The target is the C-terminal region of a Pseudomonas serralysin (peptidase M10), with the sequence: MSLFTLNPVSPRQDVPDPLVNFNGTTGNDYIVGNAQDNRIVGGGGHDLLLGGTGNDTLRAGNKASSLYGGAGDDLLIGGRGSDHLNGGDGEDRLNGRAGDDILVGGPGLDWLVGGPGRDTFLYRDISDSIPESADWIVDFVSGKDKIDLSALTHGSGLTYVEKFTGQSREAVLGYDLTVDFDGDGVADFRVMTVGQAVQTDIVA

The starting design is an 82-residue minibinder: DKKILKKVKKEVKKVFKKLDKELDKKKGAPKKEYREYGNRQIKNAMLEINKLKKKYKGQSDRAEEHLTDAATRLGVVHMEVQ

Predicted structure:
């Protein structure tokens, strides 16, 4: 897995034990947390921030940055740039802020705030938002934001129904989105939205 | 700008005060019932925050930031309800 699709040129800096706070520079930084609950601030520039384990707080600057929470219950805050936020495992809170952001909650119950801009809520595994611990996308704006399930459908789309009939890739779209990927008549994927999504907001 | 931010802070405080009051009504209910009720109340609070975002759009950067921060703060309440 490449963590270097954004900002690959900066040398890695590890938050040294026993420190928990680490501030980057005005330039492009690559900062990796330790096992404690870290607070990492990228500063200016295009930053790559990895929390690692622990319940971390990662804050980007105003340039496009990549934030990776890792394991634990993390808080990821983008800046005004177009940011890439990945919560990882655990119950994460992601706030893209301004810019056209990509938010990946990961496994666990995640709280996703896109902020102003055209934001994409991206799902790469069905287990990232199961009905028992479904993500909340809390400021969804129809016609601007997207929920991207194309990795799960492999580009084959969804069949929108009012009630599951036992066929794979059936979706019920109301105030939440539920999908039956395995075709057993029971949802195996669910996302809550505050802000009504419509079918054209779902990339599948 | 300072006047807009003050109004928004007051409105956000009202949203959280109402949410706390609603959650207290079901304190002591079975865990599943409390969670379902709490989730509905949190959704209502988030709808109110989103209405404020629309109402004050473009009027104050600090007010808009405060409203986005309020959305993040509701995530803490949501985790506590689960």
């Amino acid at each position: 897995m490449s963590l270097f699709t954004l900002n690959p040129v900066s040398p890695r800096q590890d938050v040294p034990d026993p420190l928990v706070n680490f501030n980057g520079t005005t330039g492009n930084d690559y900062i990796v947390g330790n096992a404690q609950d870290n607070r990492i601030v990228g500063g200016g520039g295009h930053d790559l921030l990895l929390g690692g384990t622990g319940n971390d707080t990662l804050r980007a600057g105003n340039k496009a940055s990549s934030l990776y929470g890792g394991a634990g219950d993390d808080l990821l805050i983008g800046g005004r740039g177009s940011d890439h936020l990945n919560g990882g495992d655990g119950e994460d809170r992601l706030n893209g802020r301004a810019g056209d952001d990509i938010l990946v909650g990961g496994p666990g119950l995640d709280w996703l705030v896109g902020g102003p801009g055209r934001d994409t809520f991206l799902y790469r595994d069905i287990s990232d938002s199961i009905p028992e611990s479904a993500d909340w996308i809390v400021d969804f704006v129809s016609g601007k934001d997207k929920i991207d399930l194309s990795a799960l459908t492999h580009g084959s789309g969804l069949t929108y129904v009012e009630k599951f009939t036992g066929q794979s890739r059936e979706a019920v779209l109301g105030y939440d989105l539920t999908v039956d990927f395995d075709g057993d008549g029971v949802a195996d994927f669910r996302v809550m939205t505050v802000g009504q999504a419509v079918q054209t907001d779902i990339v599948a | 700008d300072k006047k807009i931010l003050k109004k928004v802070k007051k409105e956000v405080k009202k949203v959280f005060k109402k949410l706390d009051k609603e959650l207290d009504k079901k304190k002591g209910a079975p865990k599943k019932e409390y969670r379902e009720y709490g989730n509905r109340q949190i959704k209502n609070a988030m709808l109110e925050i989103n209405k404020l975002k629309k109402k004050y759009k473009g009027q104050s950067d600090r007010a808009e930031e405060h409203l986005t921060d309020a959305a993040t703060r509701l995530g803490v309440v949501h985790m506590e309800v689960q």

The site spans several strands of the target and their adjoining loops. Helix 2 of the binder lies against target W111, W136, V138, D139 and V194. Helix 3 covers target L109, W111 and V113 and reaches a polar group formed by target E91, R93 and N95. All structures and binding effects described here are computed, not measured.

The first design, N50W+G75A, is likely a setback for predicted binding, and the start remains the running best. Binder N50, on helix 2, hydrogen-bonds to the backbone of target V138 and rests on D139, while binder G75, on helix 3, just grazes target R93 and W111. The variant cannot be placed reliably. Both edits add bulk, and either might crowd the interface.

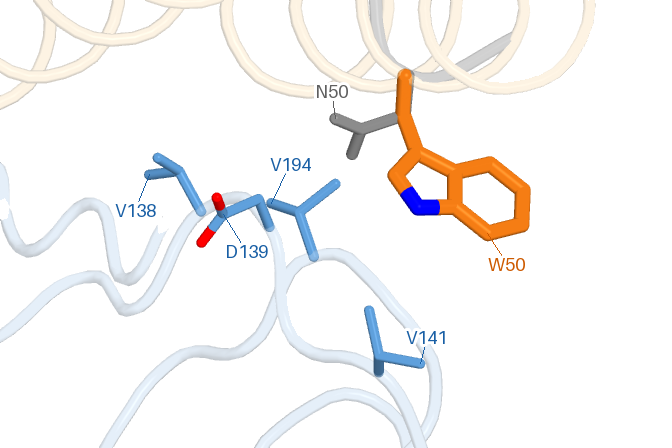
N50W laid onto the earlier design's pose, with the old side chain in gray, the new one in orange and target V138, D139, V141 and V194 in blue. In every panel, a dashed line is a polar contact in that particular model; some don't hold up in repeat predictions, and the text doesn't count them.

The T68N+V76Q variant is dropped, as it is predicted to bind worse. On helix 3, binder T68 lightly brushes target N95 and V113, and binder V76 leans on target R93. Both exchange a branched side chain for a more polar amide, which may cost packing, but no dependable model shows this.

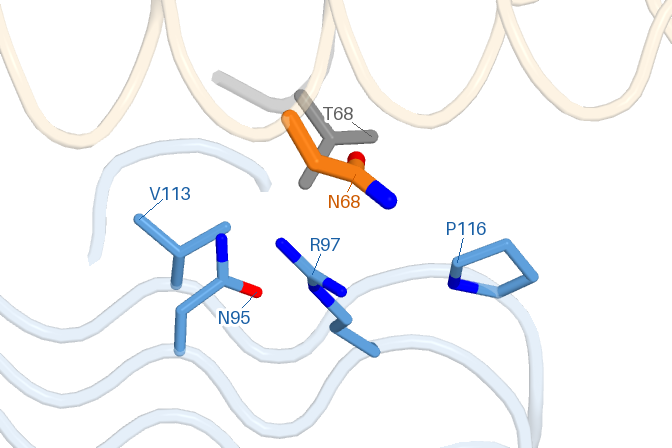
T68N, with target N95, R97, V113 and P116.

For the binder carrying M46A+M79K, computed association is strongly favored over the running best, and both edits are kept. Binder M46, on helix 2, lay against target V138 and V194, and alanine retains only the latter. On helix 3, binder M79 lay against target E91 and R93, whereas lysine forms a salt bridge with target D73. Binder D69 also gains a hydrogen bond to target N95. A cation plausibly suits this charged patch better than methionine, although the two edits' contributions cannot be separated.

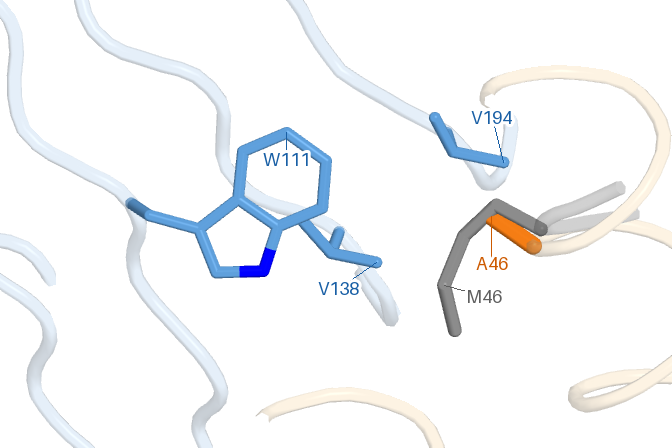
M46A, with target W111, V138 and V194.

After A46Y+T68N, predicted binding is sharply reduced, and neither edit is retained. Binder A46 sits against target V194, where a tyrosine ring may not fit. Binder T68 skims target N95, R97, V113, G115 and P116. The variant's placement is uncertain, and T68N has now appeared in two weaker designs without being isolated.

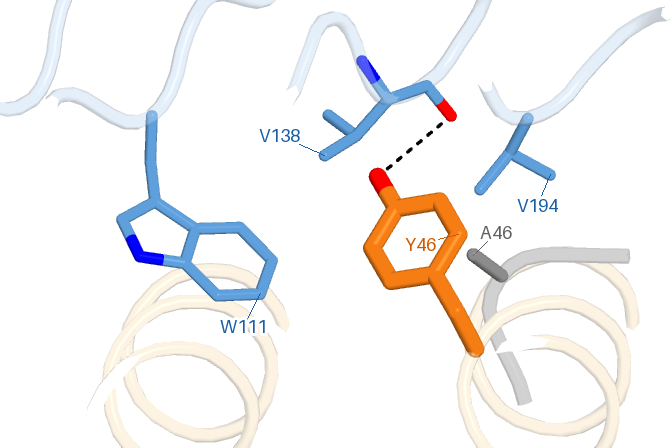
A46Y, with target W111, V138 and V194.

K53I+H78W is best annotated as a much worse predicted binder and is set aside. Isoleucine cannot form the salt bridge between binder K53, on helix 2, and target D139. Binder H78, on helix 3, nestles among target L109, W111 and W136, a space that may be too tight for tryptophan. Without a trustworthy pose, both explanations remain conjecture.

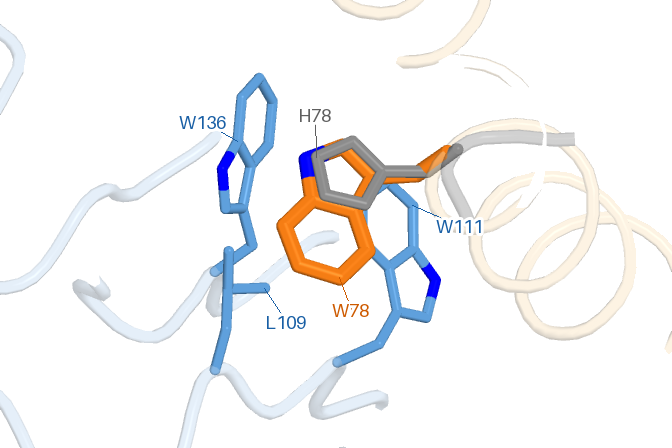
H78W laid onto the earlier design's pose, with target L109, W111 and W136.

If G75I is made, the running best is expected to remain by far the better binder. Binder G75 has no side chain, which presumably lets helix 3 approach target R93 and W111 closely. No convincing complex emerges with isoleucine, whose branched side chain may hold the helix away.

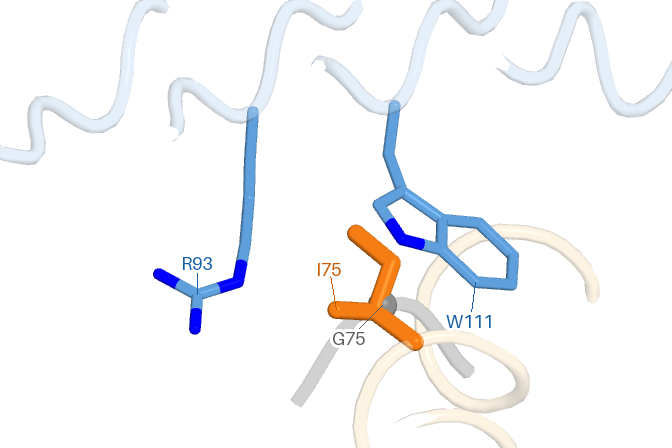
G75I, with target R93 and W111.

E64L is likely an improvement in predicted binding and joins the running best. Binder E64, on helix 3, made only glancing contact with P116 in a target loop, while leucine packs against it. The nonpolar proline ring offers little to a carboxylate, so better hydrophobic contact is the probable source of the gain.

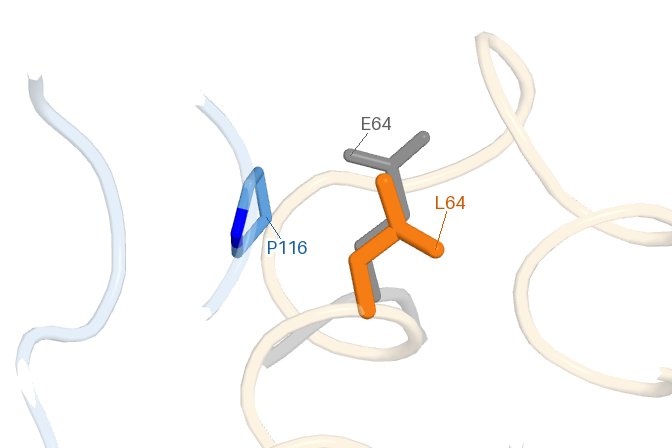
E64L, with target P116.

The D69I+T72H variant is discarded, with far worse modelled binding. Binder D69 and T72, a turn apart on helix 3, both hydrogen-bond to target N95, and D69 also pairs with target R97. Isoleucine can do neither, and histidine is much larger than threonine. Disruption of this network is plausible, though the variant has no reliable pose.

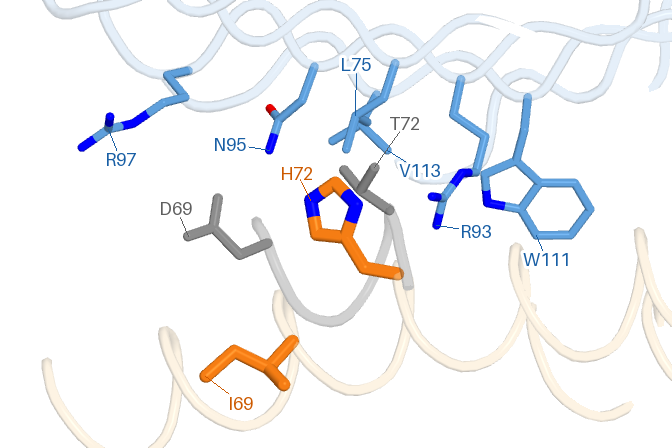
D69I+T72H, with target L75, R93, N95, R97, W111 and V113.

For the binder carrying N39W+K57Y, predicted association is strongly disfavored relative to the running best, which stands. Binder N39, on helix 2, rests on target W136, and binder K57, in a loop, lies near the like charge of target K144. Any relief from removing that repulsion appears to be outweighed, perhaps by the bulk of the new rings. The model is too uncertain to say which.

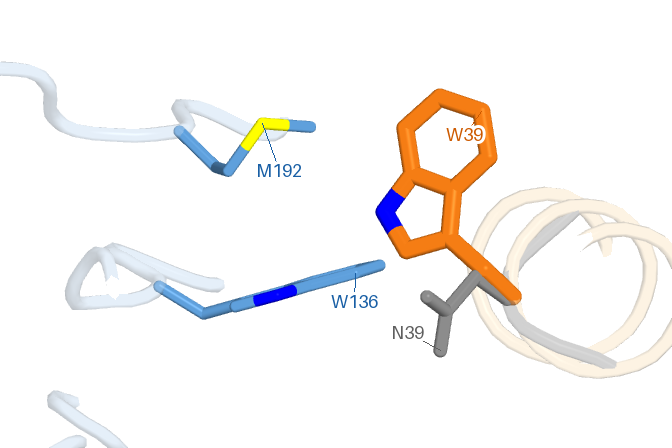
N39W laid onto the earlier design's pose, with target W136 and M192.

Binding after N50Y is computed to be reduced, so asparagine stays. The tyrosine still contacts target D139 and reaches G195, but its hydrogen bond goes to the backbone of target F140 instead of V138. Meanwhile binder L64 loses its packing on target P116, suggesting that accommodating the ring shifts the binder at a cost elsewhere.

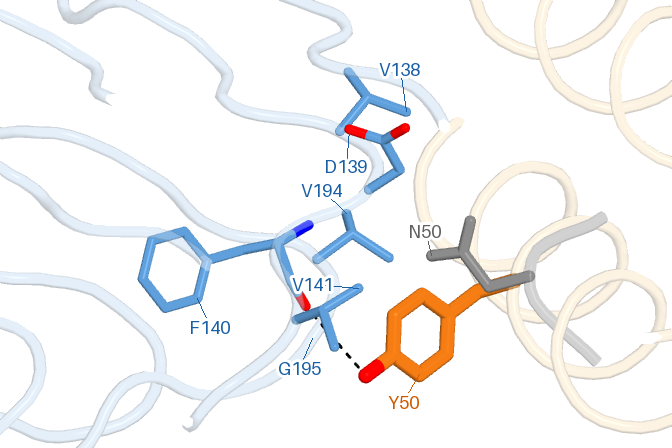
N50Y, with target V138, D139, F140, V141, V194 and G195.

D69N+V76Y is marked as probably a far worse binder in the predictions and is not adopted. Binder Y76 lies on target R93 much as valine did. Binder N69, however, loses the salt bridge to target R97 and the hydrogen bond to N95, and binder E65 no longer packs against that arginine. Since asparagine is close to aspartate in size, the charge seems important, although the tyrosine may share responsibility.

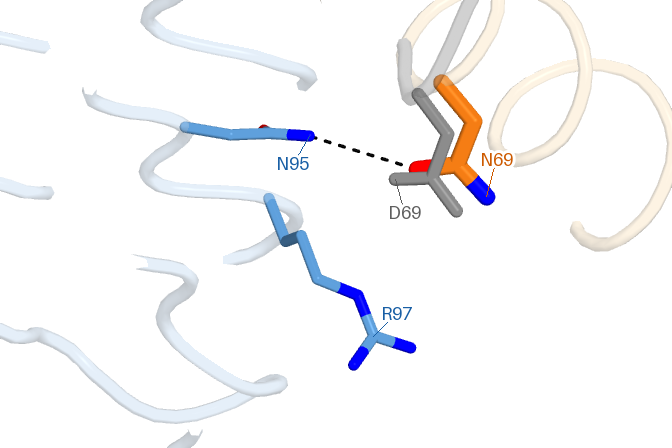
D69N, with target N95 and R97.

Should G75Y go ahead, the running best is predicted to be much the better binder, so glycine is kept. The ring does pack against target R93 and W111, and the interface rearranges around it. Binder I42, T72 and K79 gain contacts with target W136, R93 and E91, respectively, while binder K43, T72 and V76 lose packing on target W136, N95 and R93. As with isoleucine, bulk here appears to disturb the seating of the helices.

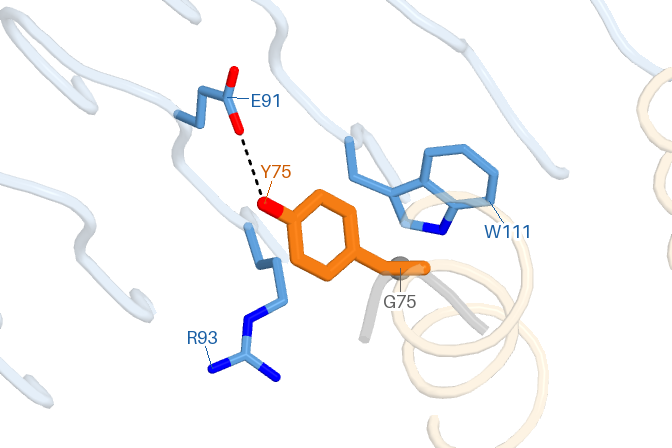
G75Y, with target E91, R93 and W111.

I42L+E65N is likely a setback in modelled binding and is left behind. At binder position 42, on helix 2, leucine contacts target W136 in place of W111. On helix 3, binder E65 had both packing and a salt bridge with target R97, which the shorter, neutral asparagine scarcely reaches. Binder T68 also loses its packing on target G115. Either edit could account for the decline.

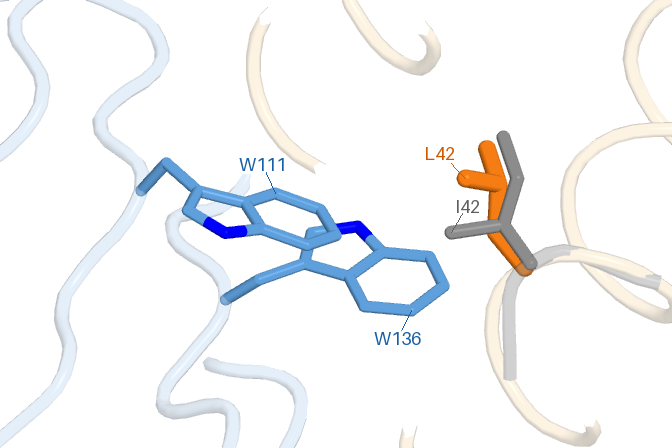
I42L, with target W111 and W136.

The K53M+E65D variant is predicted to bind better and becomes the running best. Binder M53 gives up the salt bridge to target D139 and hardly meets that residue. Binder D65 still lies against target R97 but moves its salt bridge to target R80. Binder D61 now engages the same R80 through a salt bridge, a backbone hydrogen bond and packing. Two carboxylates around one arginine may more than repay the lost pairings, but neither edit is tested alone.

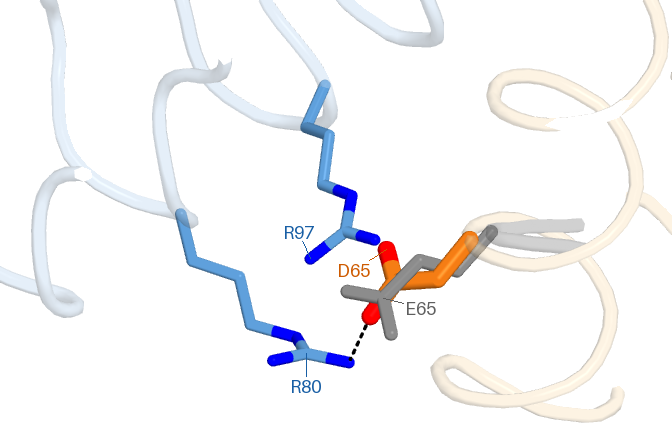
E65D, with target R80 and R97.

For the binder carrying N50D+A71L, computed association is disfavored, and the running best is unchanged. Binder D50 lacks the amide donor that bonded to the backbone of target V138, and it places a negative charge beside target D139. On helix 3, binder L71 keeps alanine's backbone hydrogen bond to target W111 and its contact with V113, and extends to D139. Binder M53 replaces L64 against target P116, which hints at a shifted pose.

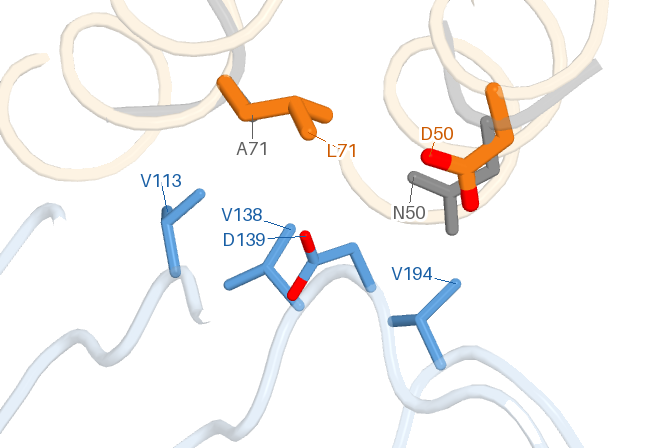
N50D+A71L, with target V113, V138, D139 and V194.

Following D69A+L74E, expected binding is greatly reduced, and both edits are rejected. Alanine removes the binder carboxylate that engaged target N95 and R97. Glutamate puts a charge where binder L74, on helix 3, covered the indole of target W111. Both changes look chemically unfavorable, but no credible pose is available to distinguish them.

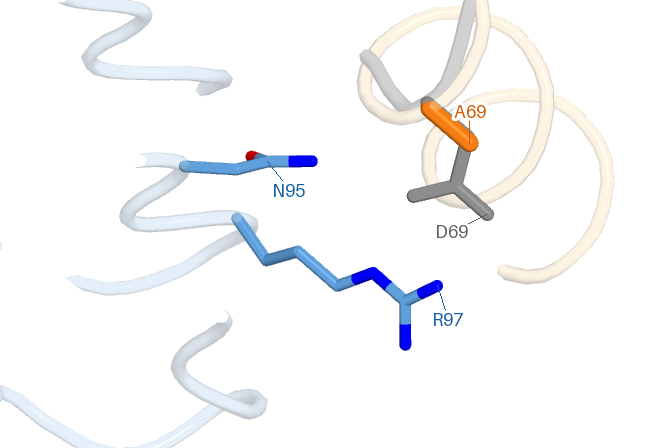
D69A laid onto the earlier design's pose, with target N95 and R97.

D69V+K79R is classed as probably a worse binder by prediction and is not carried forward. Binder R79 preserves the salt bridge to target D73 and adds both a salt bridge to target E91 and a hydrogen bond to its backbone. Yet binder V69 loses aspartate's bonds to target N95 and R97, and binder D61 disengages from target R80. These losses seem to outweigh whatever arginine adds.

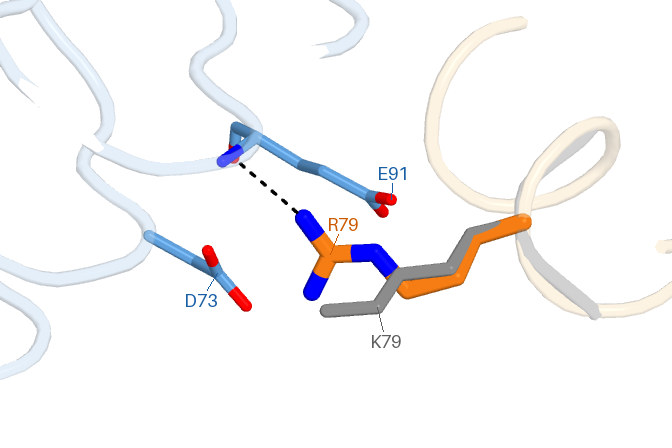
K79R, with target D73 and E91.

The best design overall carries M46A+K53M+E64L+E65D+M79K, has a confidently modelled interface and is predicted to bind far better than the start. Its sequence is: DKKILKKVKKEVKKVFKKLDKELDKKKGAPKKEYREYGNRQIKNAALEINKLMKKYKGQSDRALDHLTDAATRLGVVHKEVQ

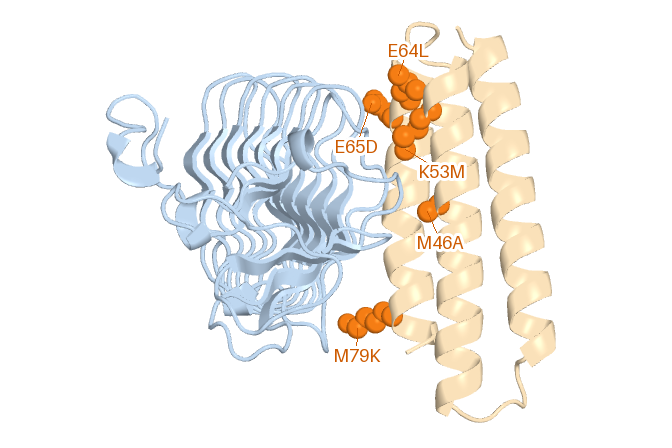
The final complex, with the target in pale blue, the binder in pale orange and the side chains that differ from the start as orange spheres.

Against this target, the predictions favor a helix 3 that complements the polar side of the site. Aspartates at binder positions 61 and 65 pair with target R80, binder D69 pairs with target R97, and binder K79 reaches target D73. Binder T68, D69 and T72 all hydrogen-bond to target N95. Every design that replaces D69 fares worse, though always with a second edit present.

Elsewhere the predictions favor closely fitting side chains of modest size: binder L64 on target P116, binder I42 and L74 on target W111, binder A46 and L47 on target V194, binder A71 on target V113, and binder H78 among target L109, W111 and W136. Binder position 50 is best served by asparagine, which donates a hydrogen bond to the target backbone, and position 75 by glycine. The salt bridge from binder position 53 appears dispensable, at least alongside E65D. What the predictions disfavor most clearly is bulk at binder positions 50 and 75. Paired edits also caution against larger rings at 39, 46, 72, 76 and 78, and against negative charge at 50 or 74. A new contact seems to help only when the rest of the interface can accommodate it.